Student: How can a small protein grip a site that mixes greasy side chains, charges and an exposed strand edge? The target is a glycine N-acyltransferase-like protein from Panagrolaimus, and the binder has 78 residues.

Target: MSKEQQTQLLNECGNGINLPEGYFFDDISSQSDMDVIIDTWKYGDKSEMKIIEAYIKNMPFSMIRESATEKPVSFEHSDNRGCLAHLFTLEQHRNKGLGSAVEKTICFKLIKNKIIPFKFIEISNSEVLESTLRSKYWTLWENSNGPVCHDWVRAEDKIIA

Starting binder: RRRRTLRQSAVVQPNAIELAKNFLDKAKENGFKDIPLKSLVVVKDDDEGEKQLEEIVNELLDVADEYNVDLEISIIRV

Tutor: It has to satisfy side chains and backbone together. Every structure and binding effect here is computed, not measured. Changes are always to the binder, while names like Tyr55 mean target residues unless I say otherwise. Each candidate is compared with the template, the best design so far.

Student: Take lysine 26 to serine, phenylalanine 32 to isoleucine and lysine 38 to methionine. The first lies against Asn58, the second covers Lys50, Glu53, Ala54 and Lys57, and the third meets Tyr55, Asn80 and Arg81. Is this candidate a poorer binder?

Tutor: Yes, far poorer by prediction. The binder shifts, isoleucine reaches only Ala54, and methionine loses Tyr55. Reduced coverage of that target helix may explain it.

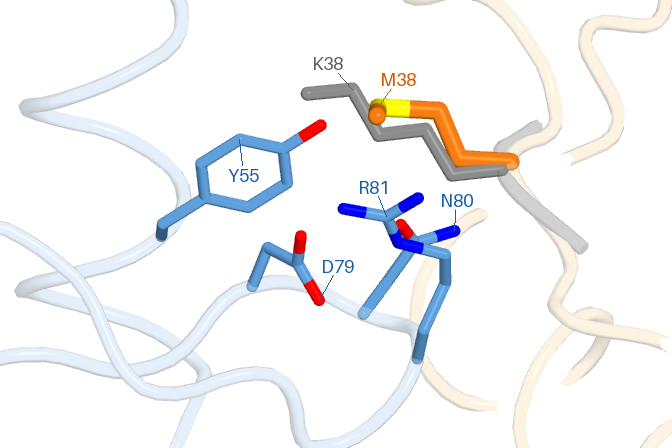
Lysine 38 to methionine near Tyr55, Asn80 and Arg81, with the old side chain gray, the new orange and the target's residues blue. Here and below, any dashes link polar atoms that lie close in one sampled model; the description keeps to bonds found in a majority of the models.

Student: Do arginine 7 to lysine, leucine 19 to lysine and lysine 26 to proline improve binding? The originals touch Leu140, Ile115 and Asn58, respectively.

Tutor: No, predicted binding is much worse. Leu140 and Ile115 are lost, though the new lysine 19 hydrogen-bonds to Lys114's backbone. Proline, lacking a backbone NH, may also disrupt the binder's first helix.

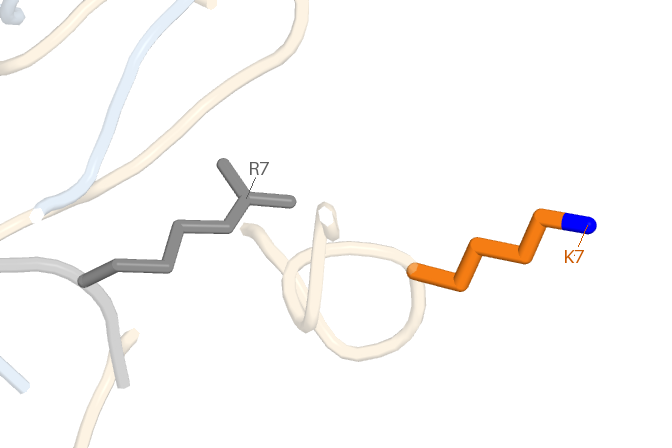
Arginine 7 to lysine, with no target residue close enough to draw.

Student: Threonine 5, in a loop, grazes Phe120, Leu140 and Val148. Does threonine 5 to alanine bring stronger binding?

Tutor: No, the prediction about matches the template. Alanine still brushes Val148, and such faint contacts probably contribute little.

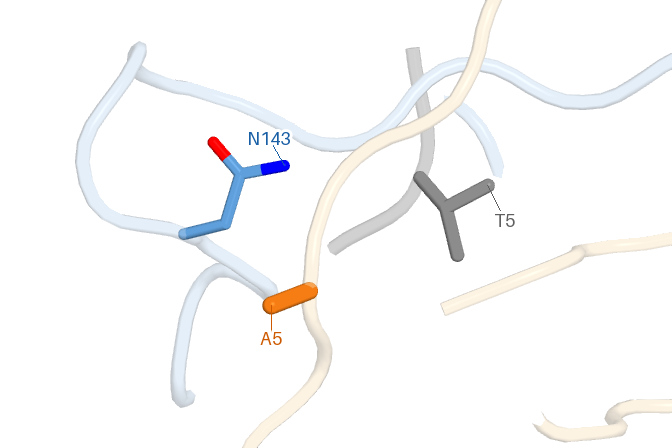
Threonine 5 to alanine, with Asn143.

Student: What is your verdict on glutamine 8 to methionine, phenylalanine 32 to isoleucine and leucine 37 to asparagine? Glutamine meets Phe118 and Trp141, phenylalanine covers the target helix, and leucine skims Asn80.

Tutor: Unfavourable; predicted binding falls sharply. No reliable bound arrangement emerges, so the contacts cannot explain why.

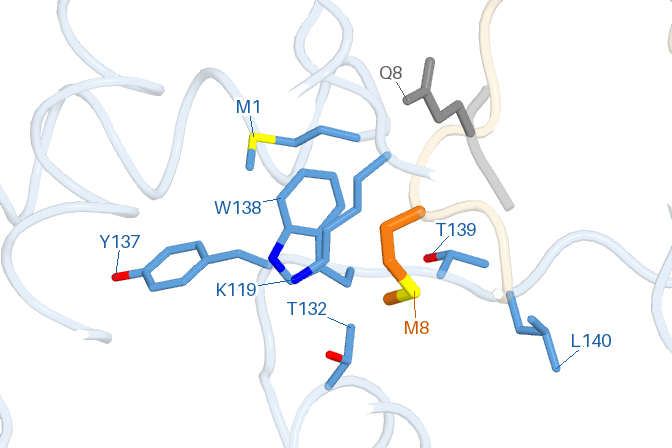
Glutamine 8 to methionine, overlaid on the template's pose near Trp138, Thr139 and Leu140.

Student: Proline 36, in the binder's second strand, rests against Ile51. Where does proline 36 to leucine stand?

Tutor: Ahead in predicted binding, so it becomes the template. Leucine keeps Ile51 and adds a backbone hydrogen bond to Tyr55. Replacing proline frees a backbone NH, which plausibly allows that bond.

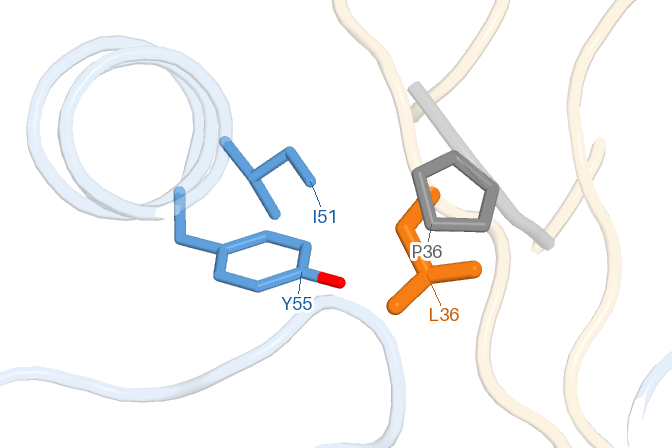
Proline 36 to leucine, beside Ile51 and Tyr55.

Student: Next come aspartate 34 to glutamine, lysine 38 to glycine and glutamate 50 to leucine. Aspartate touches Lys50, lysine meets Tyr55, Asp79, Asn80 and Arg81, and glutamate has no steady partner. Is this a poorer binder?

Tutor: Yes, much poorer in the model, and its placement is uncertain. Removing the lysine's long side chain may empty an important spot, but the changes aren't separated.

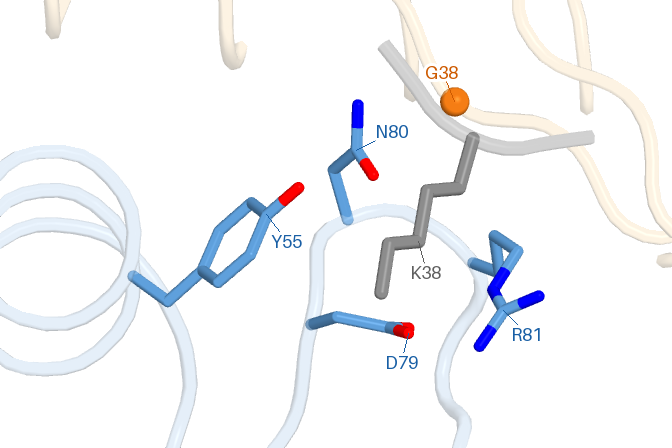
Lysine 38 to glycine, with Tyr55, Asp79, Asn80 and Arg81.

Student: On this template, threonine 5 has no lasting contact. Does threonine 5 to alanine help here?

Tutor: No, predicted binding stays about the same. Alanine finds no partner either.

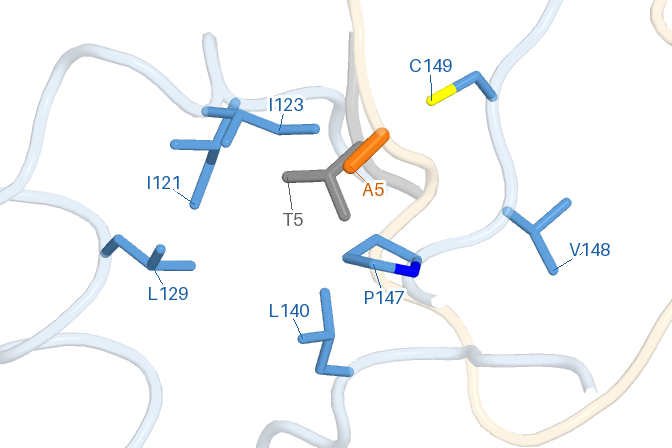
Threonine 5 to alanine, with Ile121, Leu140 and Val148.

Student: Alanine 27, in the first helix, sits against Asn58. Does alanine 27 to isoleucine strengthen binding?

Tutor: No, computed binding weakens greatly. Isoleucine only brushes Ala54 and Asn58, the binder moves, and its leucine 36 loses Ile51. The branched side chain is probably too bulky here.

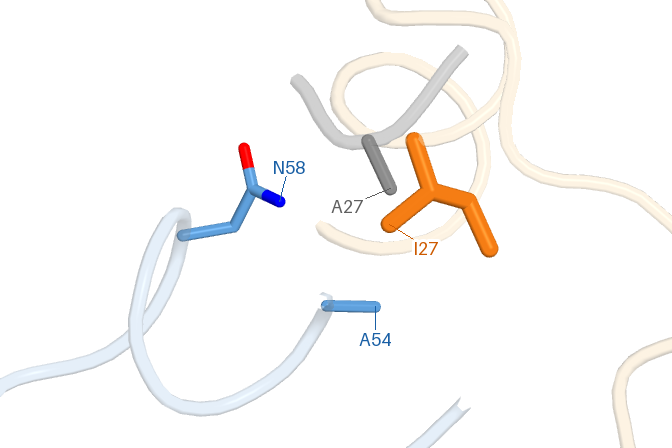
Alanine 27 to isoleucine, beside Ala54 and Asn58.

Student: How do you judge arginine 7 to glutamine, alanine 10 to tryptophan and glutamate 54 to glutamine? The first two graze Trp141 and Met1, respectively; the third has no steady contact.

Tutor: Neutral; predicted binding is roughly flat. Tryptophan reaches Thr139 while the binder's leucine 71 loses side-chain contact with Ala155, perhaps an even trade.

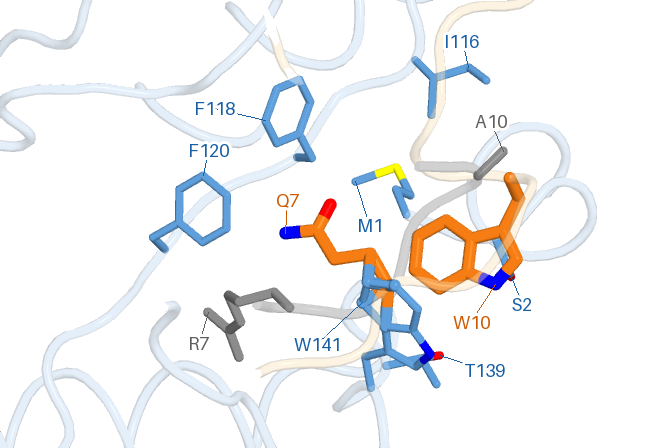
Arginine 7 to glutamine and alanine 10 to tryptophan, with Met1, Thr139 and Trp141.

Student: Valine 78 ends the third strand against Trp141. Where does valine 78 to isoleucine rank?

Tutor: About level in the prediction. Isoleucine keeps that contact, and its extra carbon apparently adds little.

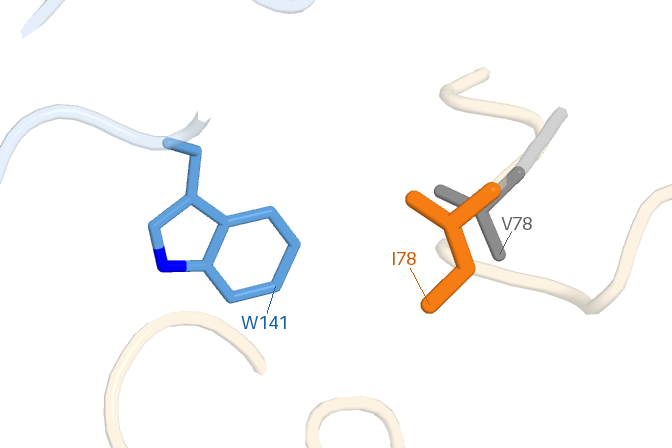
Valine 78 to isoleucine, beside Trp141.

Student: Consider arginine 1 to methionine, arginine 2 to histidine and alanine 10 to arginine. Neither original arginine holds the target, and alanine skims Met1. Is this candidate poorer?

Tutor: No, it is predicted to be about equivalent. None of the replacements makes a steady contact, which likely explains the indifference.

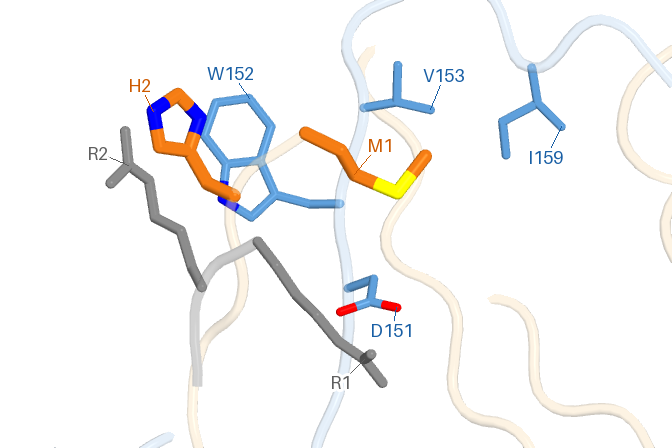
Arginine 1 to methionine and arginine 2 to histidine, with Asp151, Trp152 and Val153.

Student: Do arginine 3 to phenylalanine, serine 39 to glycine and valine 78 to isoleucine improve binding? Arginine has no stable partner, serine grazes Arg81, and valine touches Trp141.

Tutor: Yes, predicted binding goes up, and all three enter the template. Glycine makes a backbone hydrogen bond to Arg81, isoleucine moves to Val148, and phenylalanine remains unpartnered. The binder's valine 12 also gains Trp141, and its leucine 19 gains Arg81. Glycine may permit a closer approach, but it isn't isolated, and isoleucine alone was neutral.

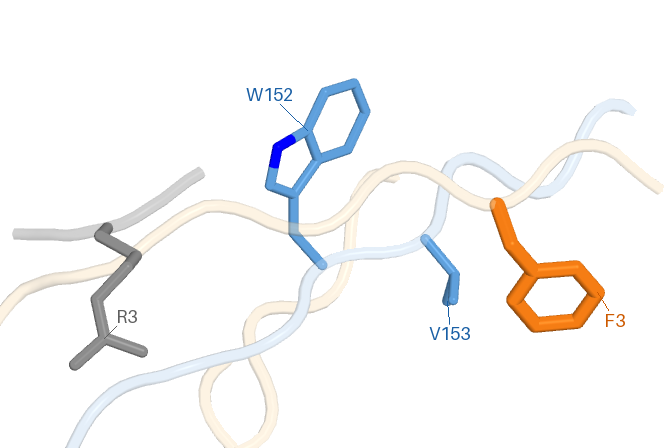
Arginine 3 to phenylalanine, with Trp152 and Val153.

Student: Now proline 14 to phenylalanine, isoleucine 35 to valine and serine 74 to valine. The first two brush Ile116 and Ile51, respectively; serine hydrogen-bonds to Arg81 and touches His150. Does stronger binding result?

Tutor: No, modelled binding weakens. Phenylalanine finds no partner. Valine 74 contacts Phe120, His150 and Trp152, but without a hydroxyl it loses the Arg81 bond, a possible cause.

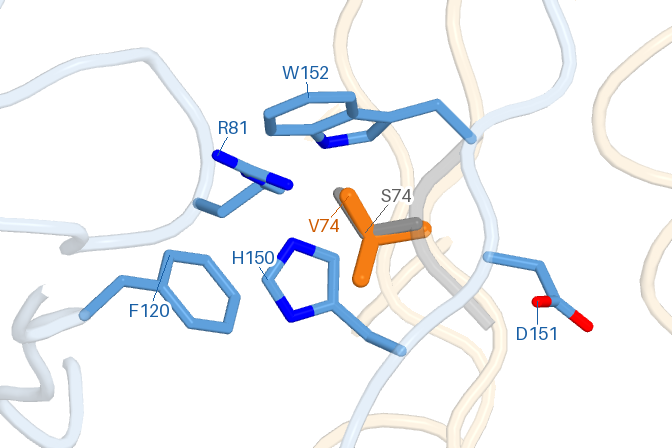
Serine 74 to valine, among Arg81, Phe120, His150 and Trp152.

Student: Arginine 77 forms a salt bridge with Asp151. What is the verdict on arginine 77 to tryptophan?

Tutor: Neutral; predicted binding hardly moves. The binder shifts, and tryptophan only skims Asn143, Val148 and Asp151. The bridge seems dispensable, perhaps because water competes for those charges.

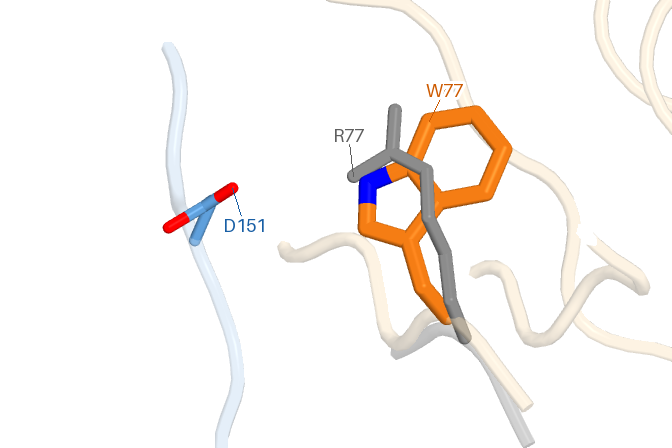
Arginine 77 to tryptophan, beside Asp151.

Student: Where do alanine 10 to phenylalanine, phenylalanine 32 to leucine and serine 74 to valine leave us? Alanine grazes Trp141, phenylalanine covers Glu53, Ala54, Lys57 and Asn58, and serine meets Arg81 and His150.

Tutor: Far behind in predicted binding. The new phenylalanine has no steady contact, leucine keeps only Ala54, and valine only His150. The binder's isoleucine 75 also loses its backbone bond to Asp151. Both helix coverage and strand pairing probably suffer.

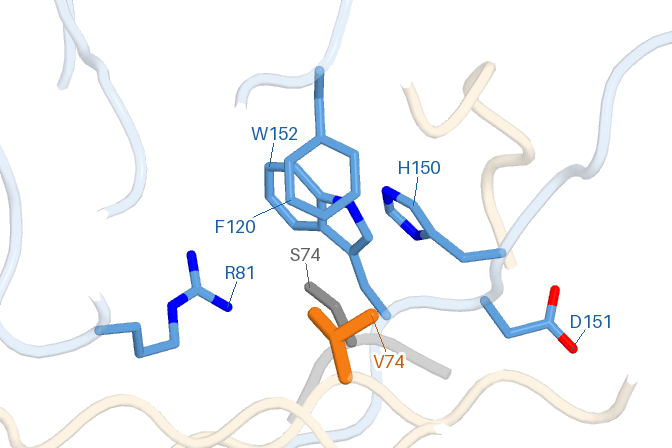
Serine 74 to valine, with Arg81, His150 and Asp151.

Student: Leucine 19, in the first helix, lies against Arg81 and Ile115. Does leucine 19 to arginine make a poorer binder?

Tutor: Yes, the model finds it poorer. Arginine keeps Ile115 and hydrogen-bonds to the backbones of Asn113 and Lys114, but the binder shifts, loosening contacts at Trp141 and Val148. Positive charge may be unwelcome between Arg81 and Lys114.

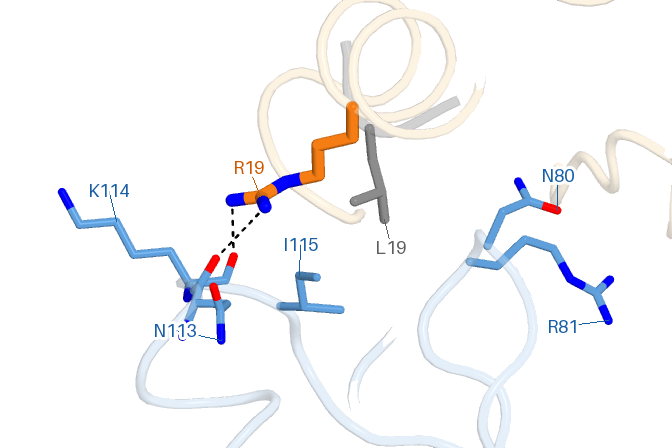
Leucine 19 to arginine, with Arg81, Asn113, Lys114 and Ile115.

Student: Starting from those same leucine contacts, does leucine 19 to histidine bind better?

Tutor: No, predicted binding stays about the same. Histidine gives up Arg81, keeps Ile115 and bonds to Lys114's backbone. Being mostly uncharged, it may avoid arginine's penalty.

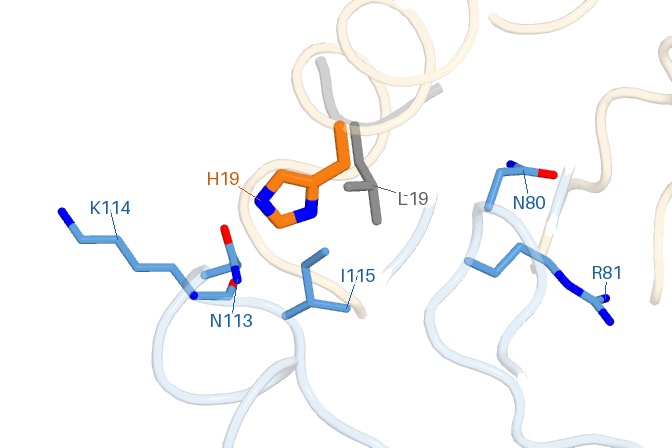
Leucine 19 to histidine, with Arg81, Lys114 and Ile115.

Student: Do leucine 6 to phenylalanine, phenylalanine 23 to methionine and leucine 61 to glutamate strengthen binding? Leucine 6 has no steady partner, phenylalanine nestles among Tyr55, Asn58, Met59 and Asn80, and leucine 61 brushes Ala155.

Tutor: No, predicted binding weakens drastically, leaving no trustworthy arrangement to inspect. Losing the well-surrounded ring is one possibility; destabilizing the binder's second helix with glutamate is another.

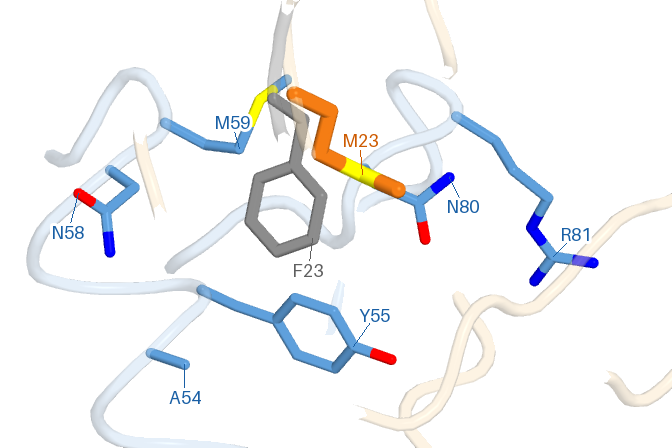
Phenylalanine 23 to methionine, overlaid on the template's pose near Tyr55, Asn58, Met59 and Asn80.

Student: And your verdict on arginine 4 to tyrosine, asparagine 15 to tyrosine and leucine 19 to asparagine? The first two graze Trp152 and Lys114, respectively, and leucine touches Arg81 and Ile115.

Tutor: Neutral; computed binding is roughly flat. Tyrosine 4 pairs with Ile121's backbone and meets a greasy patch including Ile123, Leu129 and Leu140. Tyrosine 15 leans on Lys114, while asparagine bonds to that residue's backbone and keeps Ile115. But the binder shifts and loses its backbone bond to Ala155, so gains and losses may cancel.

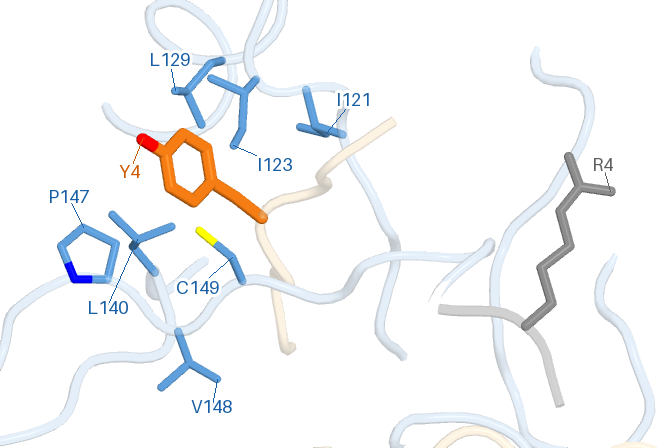
Arginine 4 to tyrosine, with Ile121, Ile123, Leu129 and Leu140.

Student: Which design comes out best overall?

Tutor: The predictions favor the one carrying proline 36 to leucine, arginine 3 to phenylalanine, serine 39 to glycine and valine 78 to isoleucine. It ranks above the start, with a confidently modelled interface.

Final binder: RRFRTLRQSAVVQPNAIELAKNFLDKAKENGFKDILLKGLVVVKDDDEGEKQLEEIVNELLDVADEYNVDLEISIIRI

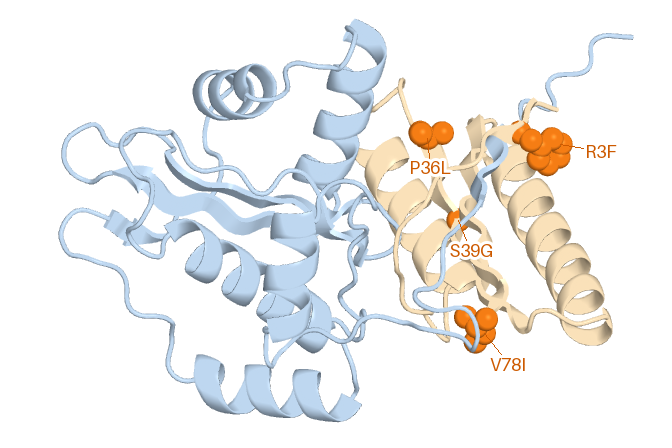
The whole final complex, target pale blue and binder pale orange, with side chains that differ from the start as orange spheres.

Student: So what does this target want from a binder?

Tutor: The predictions favor backbone hydrogen bonding: binder positions 71, 73 and 75 pair with Ala155, Val153 and Asp151, while leucine 36, lysine 38 and glycine 39 bond to Tyr55, Asn80 and Arg81. Against the target helix, they favor aromatic rings at binder positions 23 and 32, a small residue at 27 and the long lysine at 38. Serine 74 offers Arg81 a hydroxyl, and a largely uncharged residue at 19 suits Ile115. The preferences at 23, 32, 38, 39 and 74 are tentative, because those positions only change alongside others.

The binder's first few residues and position 77 appear tolerant. The models argue against proline at 36 and probably 26, bulk at 27, positive charge at 19, and thinning the binder's cover of the target helix.